Substitutions in a nanobody designed against a DUF3077 protein

The target was a DUF3077 domain-containing protein from Noviherbaspirillum.

Target sequence: MTPKQPKPIAELSAEAYRMCIHRIELGMVDTASMDTQQLMHQTIRYAVASAKCQEARQALEQALLDTRLN

Starting nanobody, numbered sequentially along the chain: EVQLVESGGGLVRAGGSLRLSCAASLRTRNFSHSITGWFRQDPGKEREFVAAILWSDGSPSYPDSVKGRFTISKDNARNAVYLQMNNLKPEDTAVYYCAVILIFPKIPEFLDYWGQGTQVTVSS

A model of the two together, with the target as the first chain:
Amino acid sequence: MTPKQPKPIAELSAEAYRMCIHRIELGMVDTASMDTQQLMHQTIRYAVASAKCQEARQALEQALLDTRLN
Amino acid sequence: EVQLVESGGGLVRAGGSLRLSCAASLRTRNFSHSITGWFRQDPGKEREFVAAILWSDGSPSYPDSVKGRFTISKDNARNAVYLQMNNLKPEDTAVYYCAVILIFPKIPEFLDYWGQGTQVTVSS
Repeated sequence: MTPKQPKPIAELSAEAYRMCIHRIELGMVDTASMDTQQLMHQTIRYAVASAKCQEARQALEQALLDTRLN
Repeated sequence: EVQLVESGGGLVRAGGSLRLSCAASLRTRNFSHSITGWFRQDPGKEREFVAAILWSDGSPSYPDSVKGRFTISKDNARNAVYLQMNNLKPEDTAVYYCAVILIFPKIPEFLDYWGQGTQVTVSS
């Protein structure tokens, strides 16, 4: 059985928290000592995590808005 | 604040080529401490890294899936980054996003800015 139902608010909140904490963790690094390959790698990881954080936040915000309208 | 505009997407047959452009209508000054990258995404999937370039020395990076086919380059005078995509495959079909990531060497902090995306469709 595939999940067709929207995710519960609690699950969306936990996902947003987890993704956005991961983004923060990736951003809390000292880049001054990195060589070019390390810097590229870390920055790419950060960018992907940032996109996931934003996506999770938007899903939560939309679900909260839908709940208020209903 | 940095505003990014992607262009150059479209429909092309497998084996064909496209050139994507990402222009920064800047505001933030000093791009010399930045990385610009291209990422792509199918609906319902995660964004996938495609190419990145370090502004300070032009060093590029690519995943294996596009190496030898895609080339990223920059134009300092126009504040622009390009992605030349050759030998395109149906698997390359996606919305392509440009991102600029600012790096602060003395502070452990990144700032990221994203464009709105441009569709690339590769038909068999």

All structures and binding outcomes described here came from a model, and none was measured.

The first trial made the substitution S61W in CDR2, where the serine only grazed target residues M40 and I44. The change was predicted to improve binding. The tryptophan lay against both residues and also reached the target's Q37, so its broad ring probably covered a largely nonpolar stretch of helix that serine had left exposed. This variant became the template, the design on which further substitutions were made.

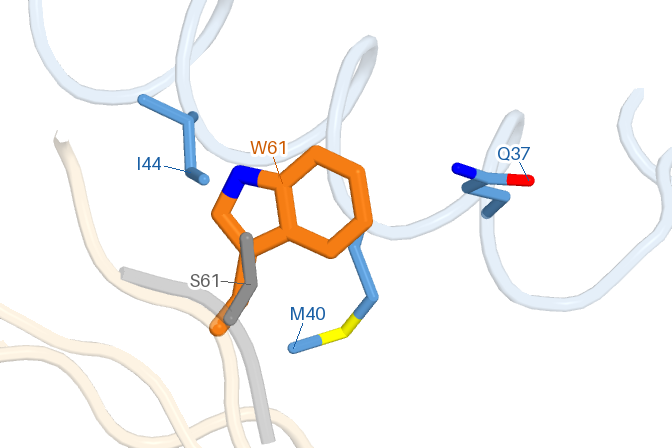
S61W beside target residues Q37, M40 and I44, with the old side chain in gray, the new one in orange and the target's residues in blue. Each close-up shows one of several predicted models, with close polar atoms joined by dashes; a bond that most other predictions lack is treated as absent in the text.

Trial 2 combined I53Y in CDR2 with D112E in CDR3. I53 had little contact with the target's M40, while D112 formed a salt bridge with target R23, hydrogen-bonded to target Y46 and S50, and rested against Y46. The pair came out far behind in the prediction. Y53 stayed marginal and E112 kept the aspartate's partners. Elsewhere, binder E109 gained a backbone hydrogen bond to target G27, but binder F39, R47 and W61 lost contacts with target V48, E55 and I44, respectively. Either larger side chain may have shifted the nanobody on the helix.

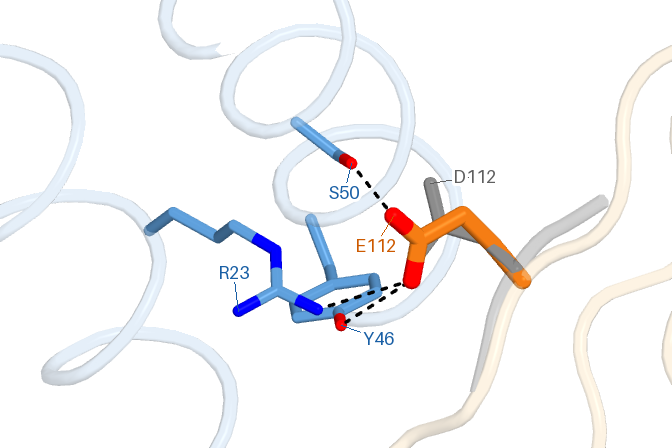
D112E with target residues R23, Y46 and S50.

Trial 3 tested I53L alone, at the same position on the fringe of target M40. It was predicted to impair binding. Leucine came no closer to the target, and the binder's W61 lost its packing against target I44. The branching of residue 53 may help position its CDR2 neighbors.

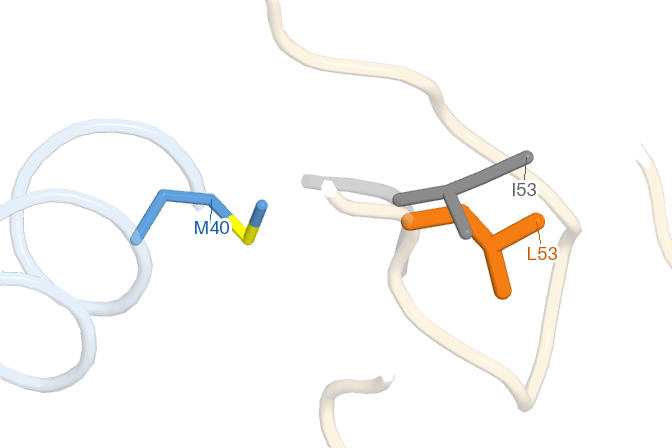
I53L near target residue M40.

In trial 4, S59D replaced a CDR2 serine that brushed target T36 and M40, and D112Y replaced the aspartate paired with target R23. Together they were predicted to be strongly deleterious. The model could not place this variant reliably, so its contacts were unknown. Exchanging a small acid for a bulky ring was a plausible cause, although the new charge at 59 could have contributed.

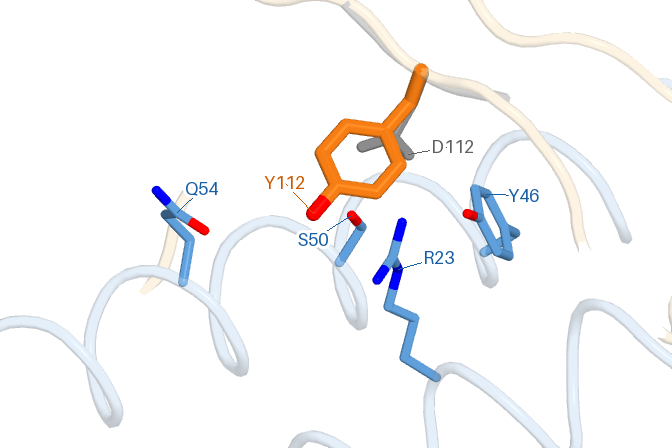
D112Y with target residues R23, Y46, S50 and Q54, the variant superimposed on the template's pose.

Trial 5 changed only the aspartate that linked target R23, Y46 and S50, making D112F. Predicted binding was severely impaired, and no dependable binding geometry emerged. Phenylalanine has neither a charge for the arginine nor side-chain acceptors for the two hydroxyl groups, which probably made it a poor match for this polar site.

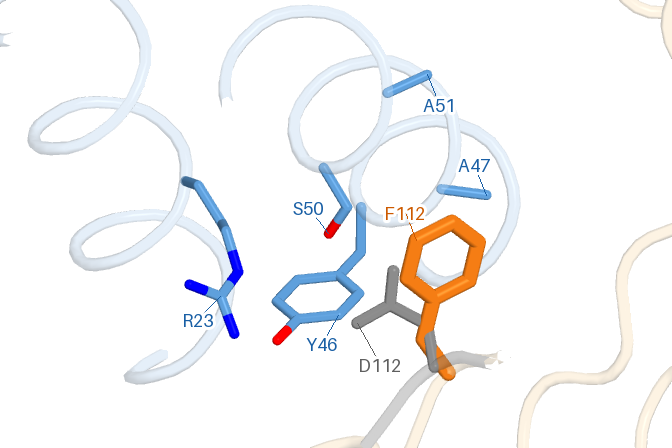
D112F among target residues R23, Y46, A47, S50 and A51.

Trial 6 paired L54F in CDR2 with P108V in CDR3. The leucine had skimmed target T36 and M40, and the proline had rested on target M28. This variant came out behind in the prediction. Yet F54 packed against target T36, L39 and M40, V108 added target V29, and binder A52 reached target M40. The contacts did not explain the loss, though removing proline may have loosened the loop.

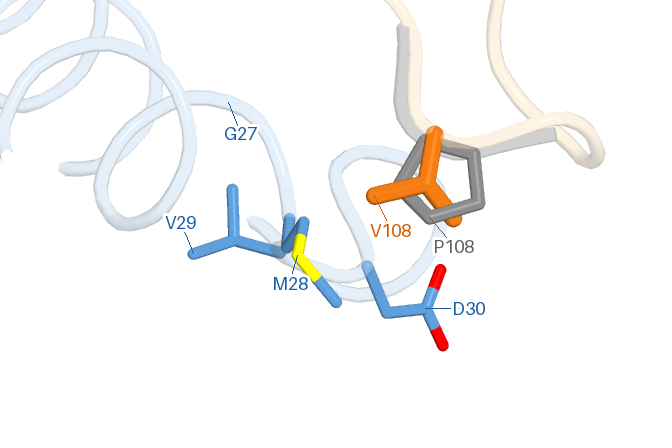
P108V beside target residues G27, M28, V29 and D30.

Trial 7 made two CDR3 substitutions, F110Y and D112G. F110 had nestled among target G27, V29, T31, T43 and Y46, with its backbone hydrogen-bonded to Y46, and D112 had held target R23, Y46 and S50. The combination was predicted to impair binding greatly, and the model settled on no trustworthy pose. Glycine removed the carboxylate and made the backbone more flexible, which could have been enough, so little was learned about tyrosine at 110.

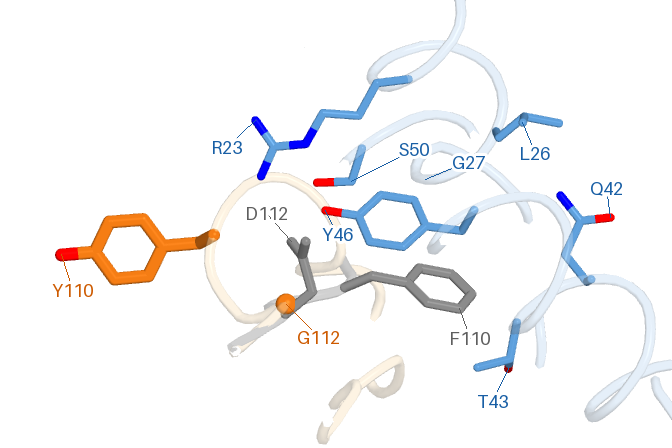
F110Y and D112G with target residues R23, L26, G27, Q42, T43, Y46 and S50, the variant superimposed on the template's pose.

Trial 8 introduced D112H alone, opposite the same target R23, Y46 and S50. The prediction put it far behind the template, again with an uncertain placement. Histidine can form hydrogen bonds, but it is bulkier than aspartate and lacks its negative charge, so polarity alone seemed insufficient here.

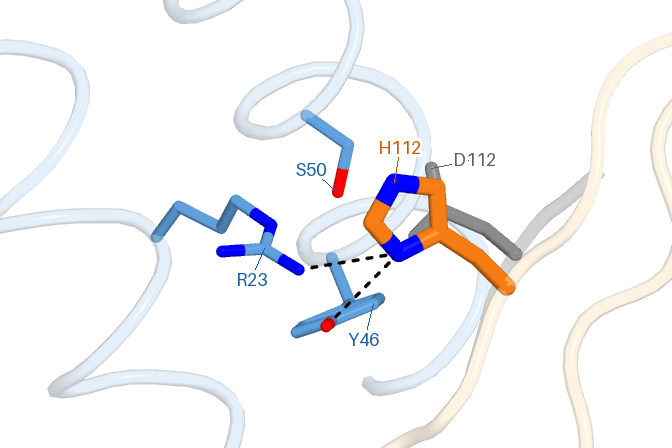
D112H with target residues R23, Y46 and S50.

Trial 9 joined S59A, at the edge of target T36 and M40, to D112M, at the salt bridge with target R23. These substitutions were predicted to be highly deleterious. A59 only grazed M40, while M112 lay against target Y46 and A47 without the salt bridge or hydrogen bonds. Binder F39, R47 and W61 also lost contacts. Nonpolar packing apparently could not replace the aspartate's polar interactions, though the alanine's share was not separated.

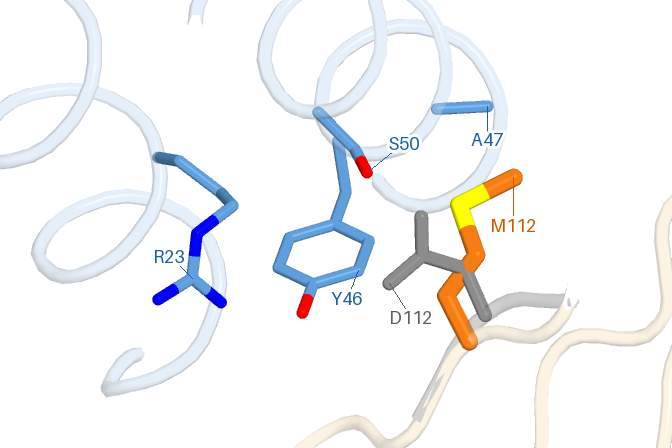
D112M with target residues R23, Y46, A47 and S50.

Trial 10 made I35L in CDR1, where isoleucine sat against target L39, M40 and T43. This conservative substitution was predicted to impair binding sharply. Leucine kept M40 and T43 but lost L39, and binder F110 drew away from target V29. The two side chains are isomers, so the likely issue was shape, with isoleucine's branch close to the backbone fitting this helical surface better.

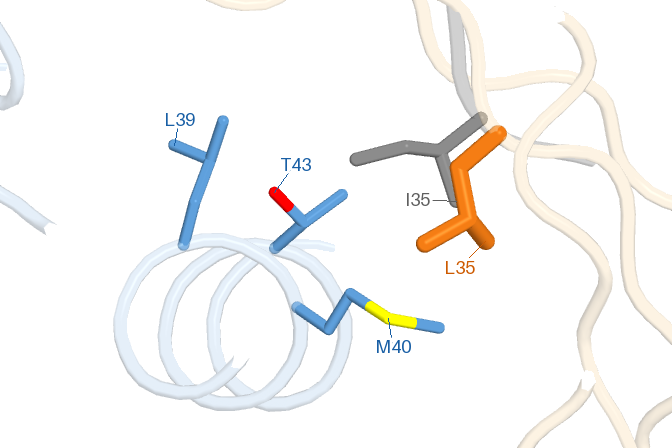
I35L against target residues L39, M40 and T43.

Trial 11 combined W61Y with F110L. The tryptophan had covered target Q37, M40 and I44, and the phenylalanine had lain between the target's V29 and T31 loop residues and its helical T43 and Y46. The variant came out well behind in the prediction, with a large loss and no reliable pose. Both side chains became smaller and may have fitted their sites less well, but neither could be singled out.

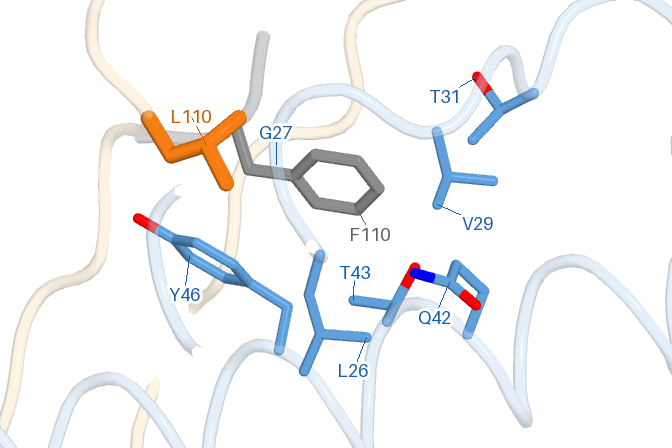
F110L with target residues L26, G27, V29, T31, Q42, T43 and Y46.

In trial 12, P108Q replaced the proline on target M28, and F110M replaced the ring between the target's loop and helix. The pair was predicted to be beneficial. Q108 reached target V29 as well as M28. M110 kept target G27 and Y46, including the backbone hydrogen bond to Y46, but gave up V29, T31 and T43. Binder R47 lost its salt bridge with target E55, and binder W114 left target A51. The contacts offered no clear reason for the gain, although flexible, unbranched side chains may have let CDR3 settle more comfortably. Both substitutions entered the template.

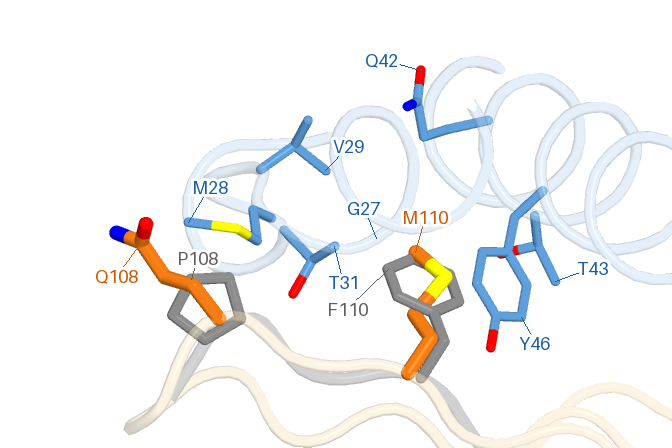
F110M and P108Q with target residues G27, M28, V29, T31, Q42, T43 and Y46.

Trial 13 made P105V and E109R in CDR3. P105 had only light contact with target T31 and A32, as did E109 with target G27. This design came out ahead in the prediction. V105 packed against A32 and binder Q108 now lay on target D30, while R109 remained peripheral. Closer packing along the target's loop may have helped, as might the charge reversal in the vicinity of the acidic D30, although no salt bridge appeared. The two were carried forward together as the new template.

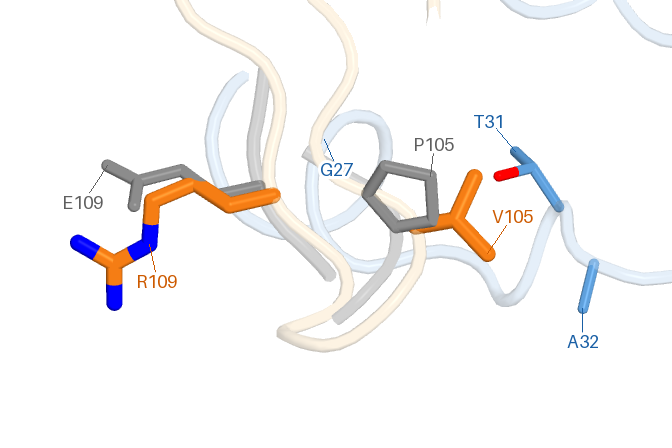
P105V and E109R near target residues G27, T31 and A32.

Trial 14 paired F31V, at a CDR1 position with no persistent target contact, with W61S, which removed the ring from target Q37, M40 and I44. The result was predicted to be roughly neutral. V31 stayed clear of the target and S61 retained only M40. In CDR3, Q108 gained a hydrogen bond to the backbone of target M28 and M110 reached target T43, while I103 lost target L39. These adjustments, or the valine itself, may have offset the missing tryptophan. The template kept F31 and W61.

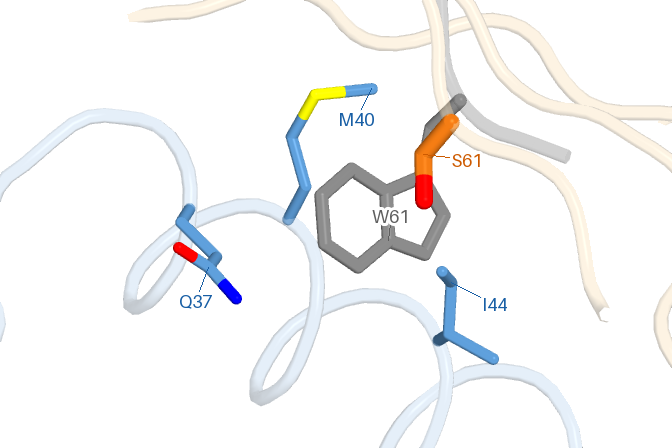
W61S beside target residues Q37, M40 and I44.

Trial 15 tested M110V. In the template, methionine packed against target G27 and Y46, and its backbone hydrogen-bonded to both. Valine was predicted to be strongly deleterious. It kept only the packing on Y46, and binder I101 and Q108 lost target Y46 and D30, respectively, although binder R47 regained its salt bridge with target E55. A short side chain branched near the backbone probably could neither span this site nor hold the loop in position for its hydrogen bonds.

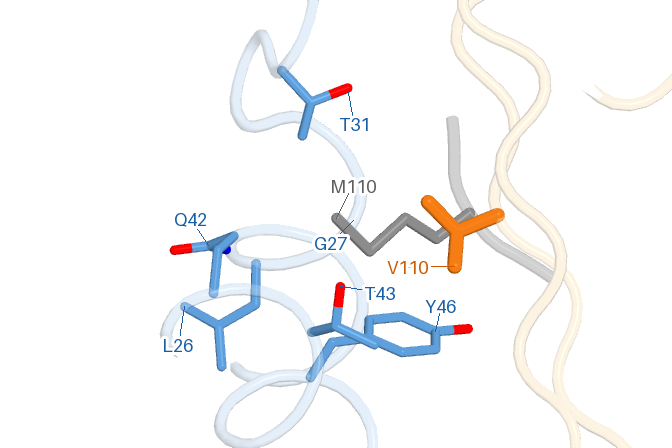
M110V with target residues L26, G27, T31, Q42, T43 and Y46.

Trial 16 combined I35E, at the isoleucine on target L39, M40 and T43, with L54S, at the leucine skimming target T36 and M40. The substitutions were predicted to impair binding. E35 kept M40 and T43 and hydrogen-bonded to T43 but, like leucine before it, lost L39. S54 only brushed M40, which binder A52 now contacted. The new hydrogen bond probably did not repay the cost of placing a charge and a hydroxyl near a mostly hydrophobic patch.

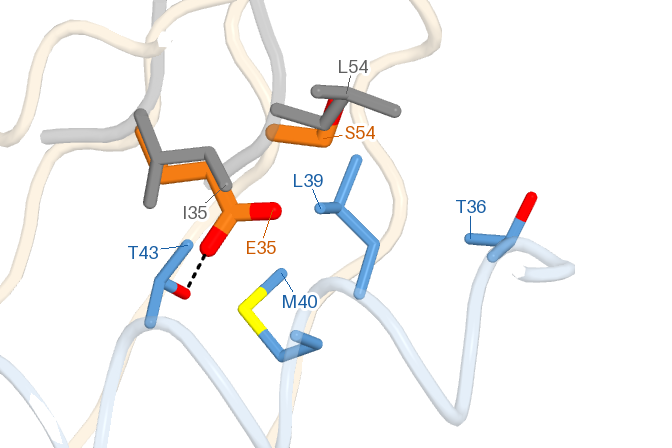
I35E and L54S with target residues T36, L39, M40 and T43.

Trial 17 made S32D in CDR1 and L111I in CDR3. The serine had no lasting contact with the target, and the leucine only grazed target Y46. Predicted binding was essentially unchanged. Each replacement stayed as peripheral as the original, which probably explained the tolerance, although binder M110 picked up target T43. Neither substitution was kept.

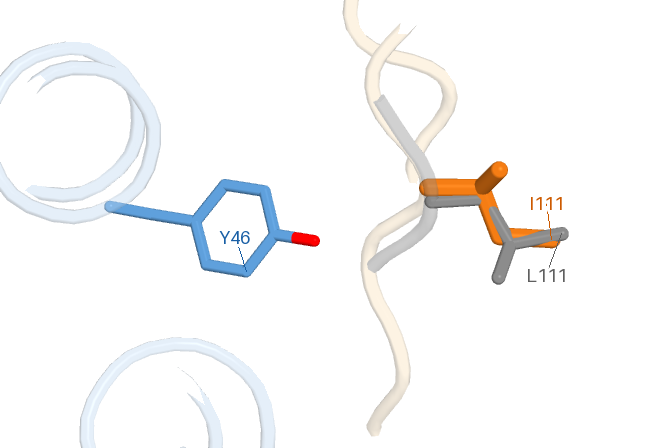
L111I near target residue Y46.

Trial 18 tested L54F by itself, at the margin of target T36 and M40. It came out about level in the prediction. The ring packed against target T36, L39 and M40, and binder A52 reached M40, but binder I35 lost L39, so the phenylalanine may simply have traded one contact for another. This hinted that P108V had caused the loss in trial 6, though the templates differed. L54 was retained.

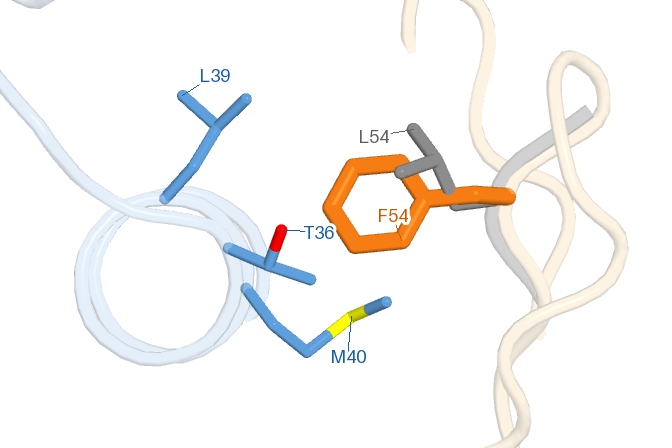
L54F beside target residues T36, L39 and M40.

The best design overall was the template from trial 13, carrying S61W, P105V, P108Q, E109R and F110M. It came out far ahead of the starting nanobody in the prediction, with a confidently modelled interface.

Its sequence: EVQLVESGGGLVRAGGSLRLSCAASLRTRNFSHSITGWFRQDPGKEREFVAAILWSDGSPWYPDSVKGRFTISKDNARNAVYLQMNNLKPEDTAVYYCAVILIFVKIQRMLDYWGQGTQVTVSS

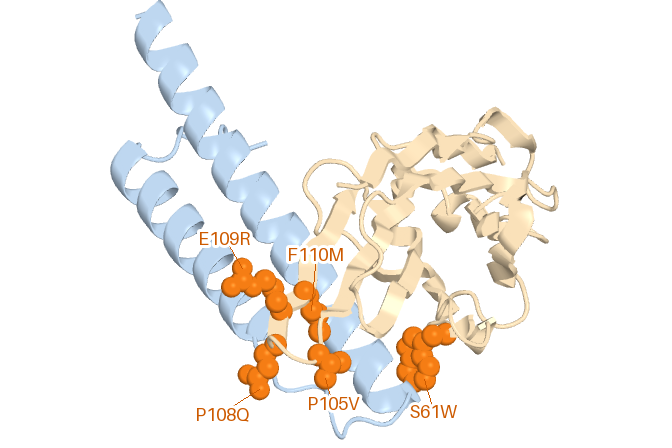
The whole final complex, with the target in pale blue, the nanobody in pale orange and the side chains that differ from the start as orange spheres.

The predictions favored a binder with a short acid at 112, facing target R23, Y46 and S50. Every variant lacking that aspartate fell far behind, even the one with glutamate, although only phenylalanine and histidine were tested alone. They favored isoleucine at 35 against target L39, M40 and T43, and a long nonpolar side chain at 110 with its backbone hydrogen-bonded to the target. Methionine there, introduced together with glutamine at 108, was preferred to the original pair, while valine fared poorly. Valine at 105 and arginine at 109 were likewise favored as a pair along the target's loop. Tryptophan at 61 suited target Q37, M40 and I44, though a later variant did about as well without it.

The rest of the modelled interface was never varied. Binder H33, F39, F49, I101, I103 and W114 covered the largely nonpolar helix face from target L39 to A51, while binder E46 and Q41 made polar contacts with target K52 and E55. The predictions argued against changing D112, shortening residue 110, reshaping I35 or I53, and bringing polar groups to positions 35 and 54 together. Extra contacts alone did not ensure better predicted binding, and swaps between similar side chains were not reliably harmless.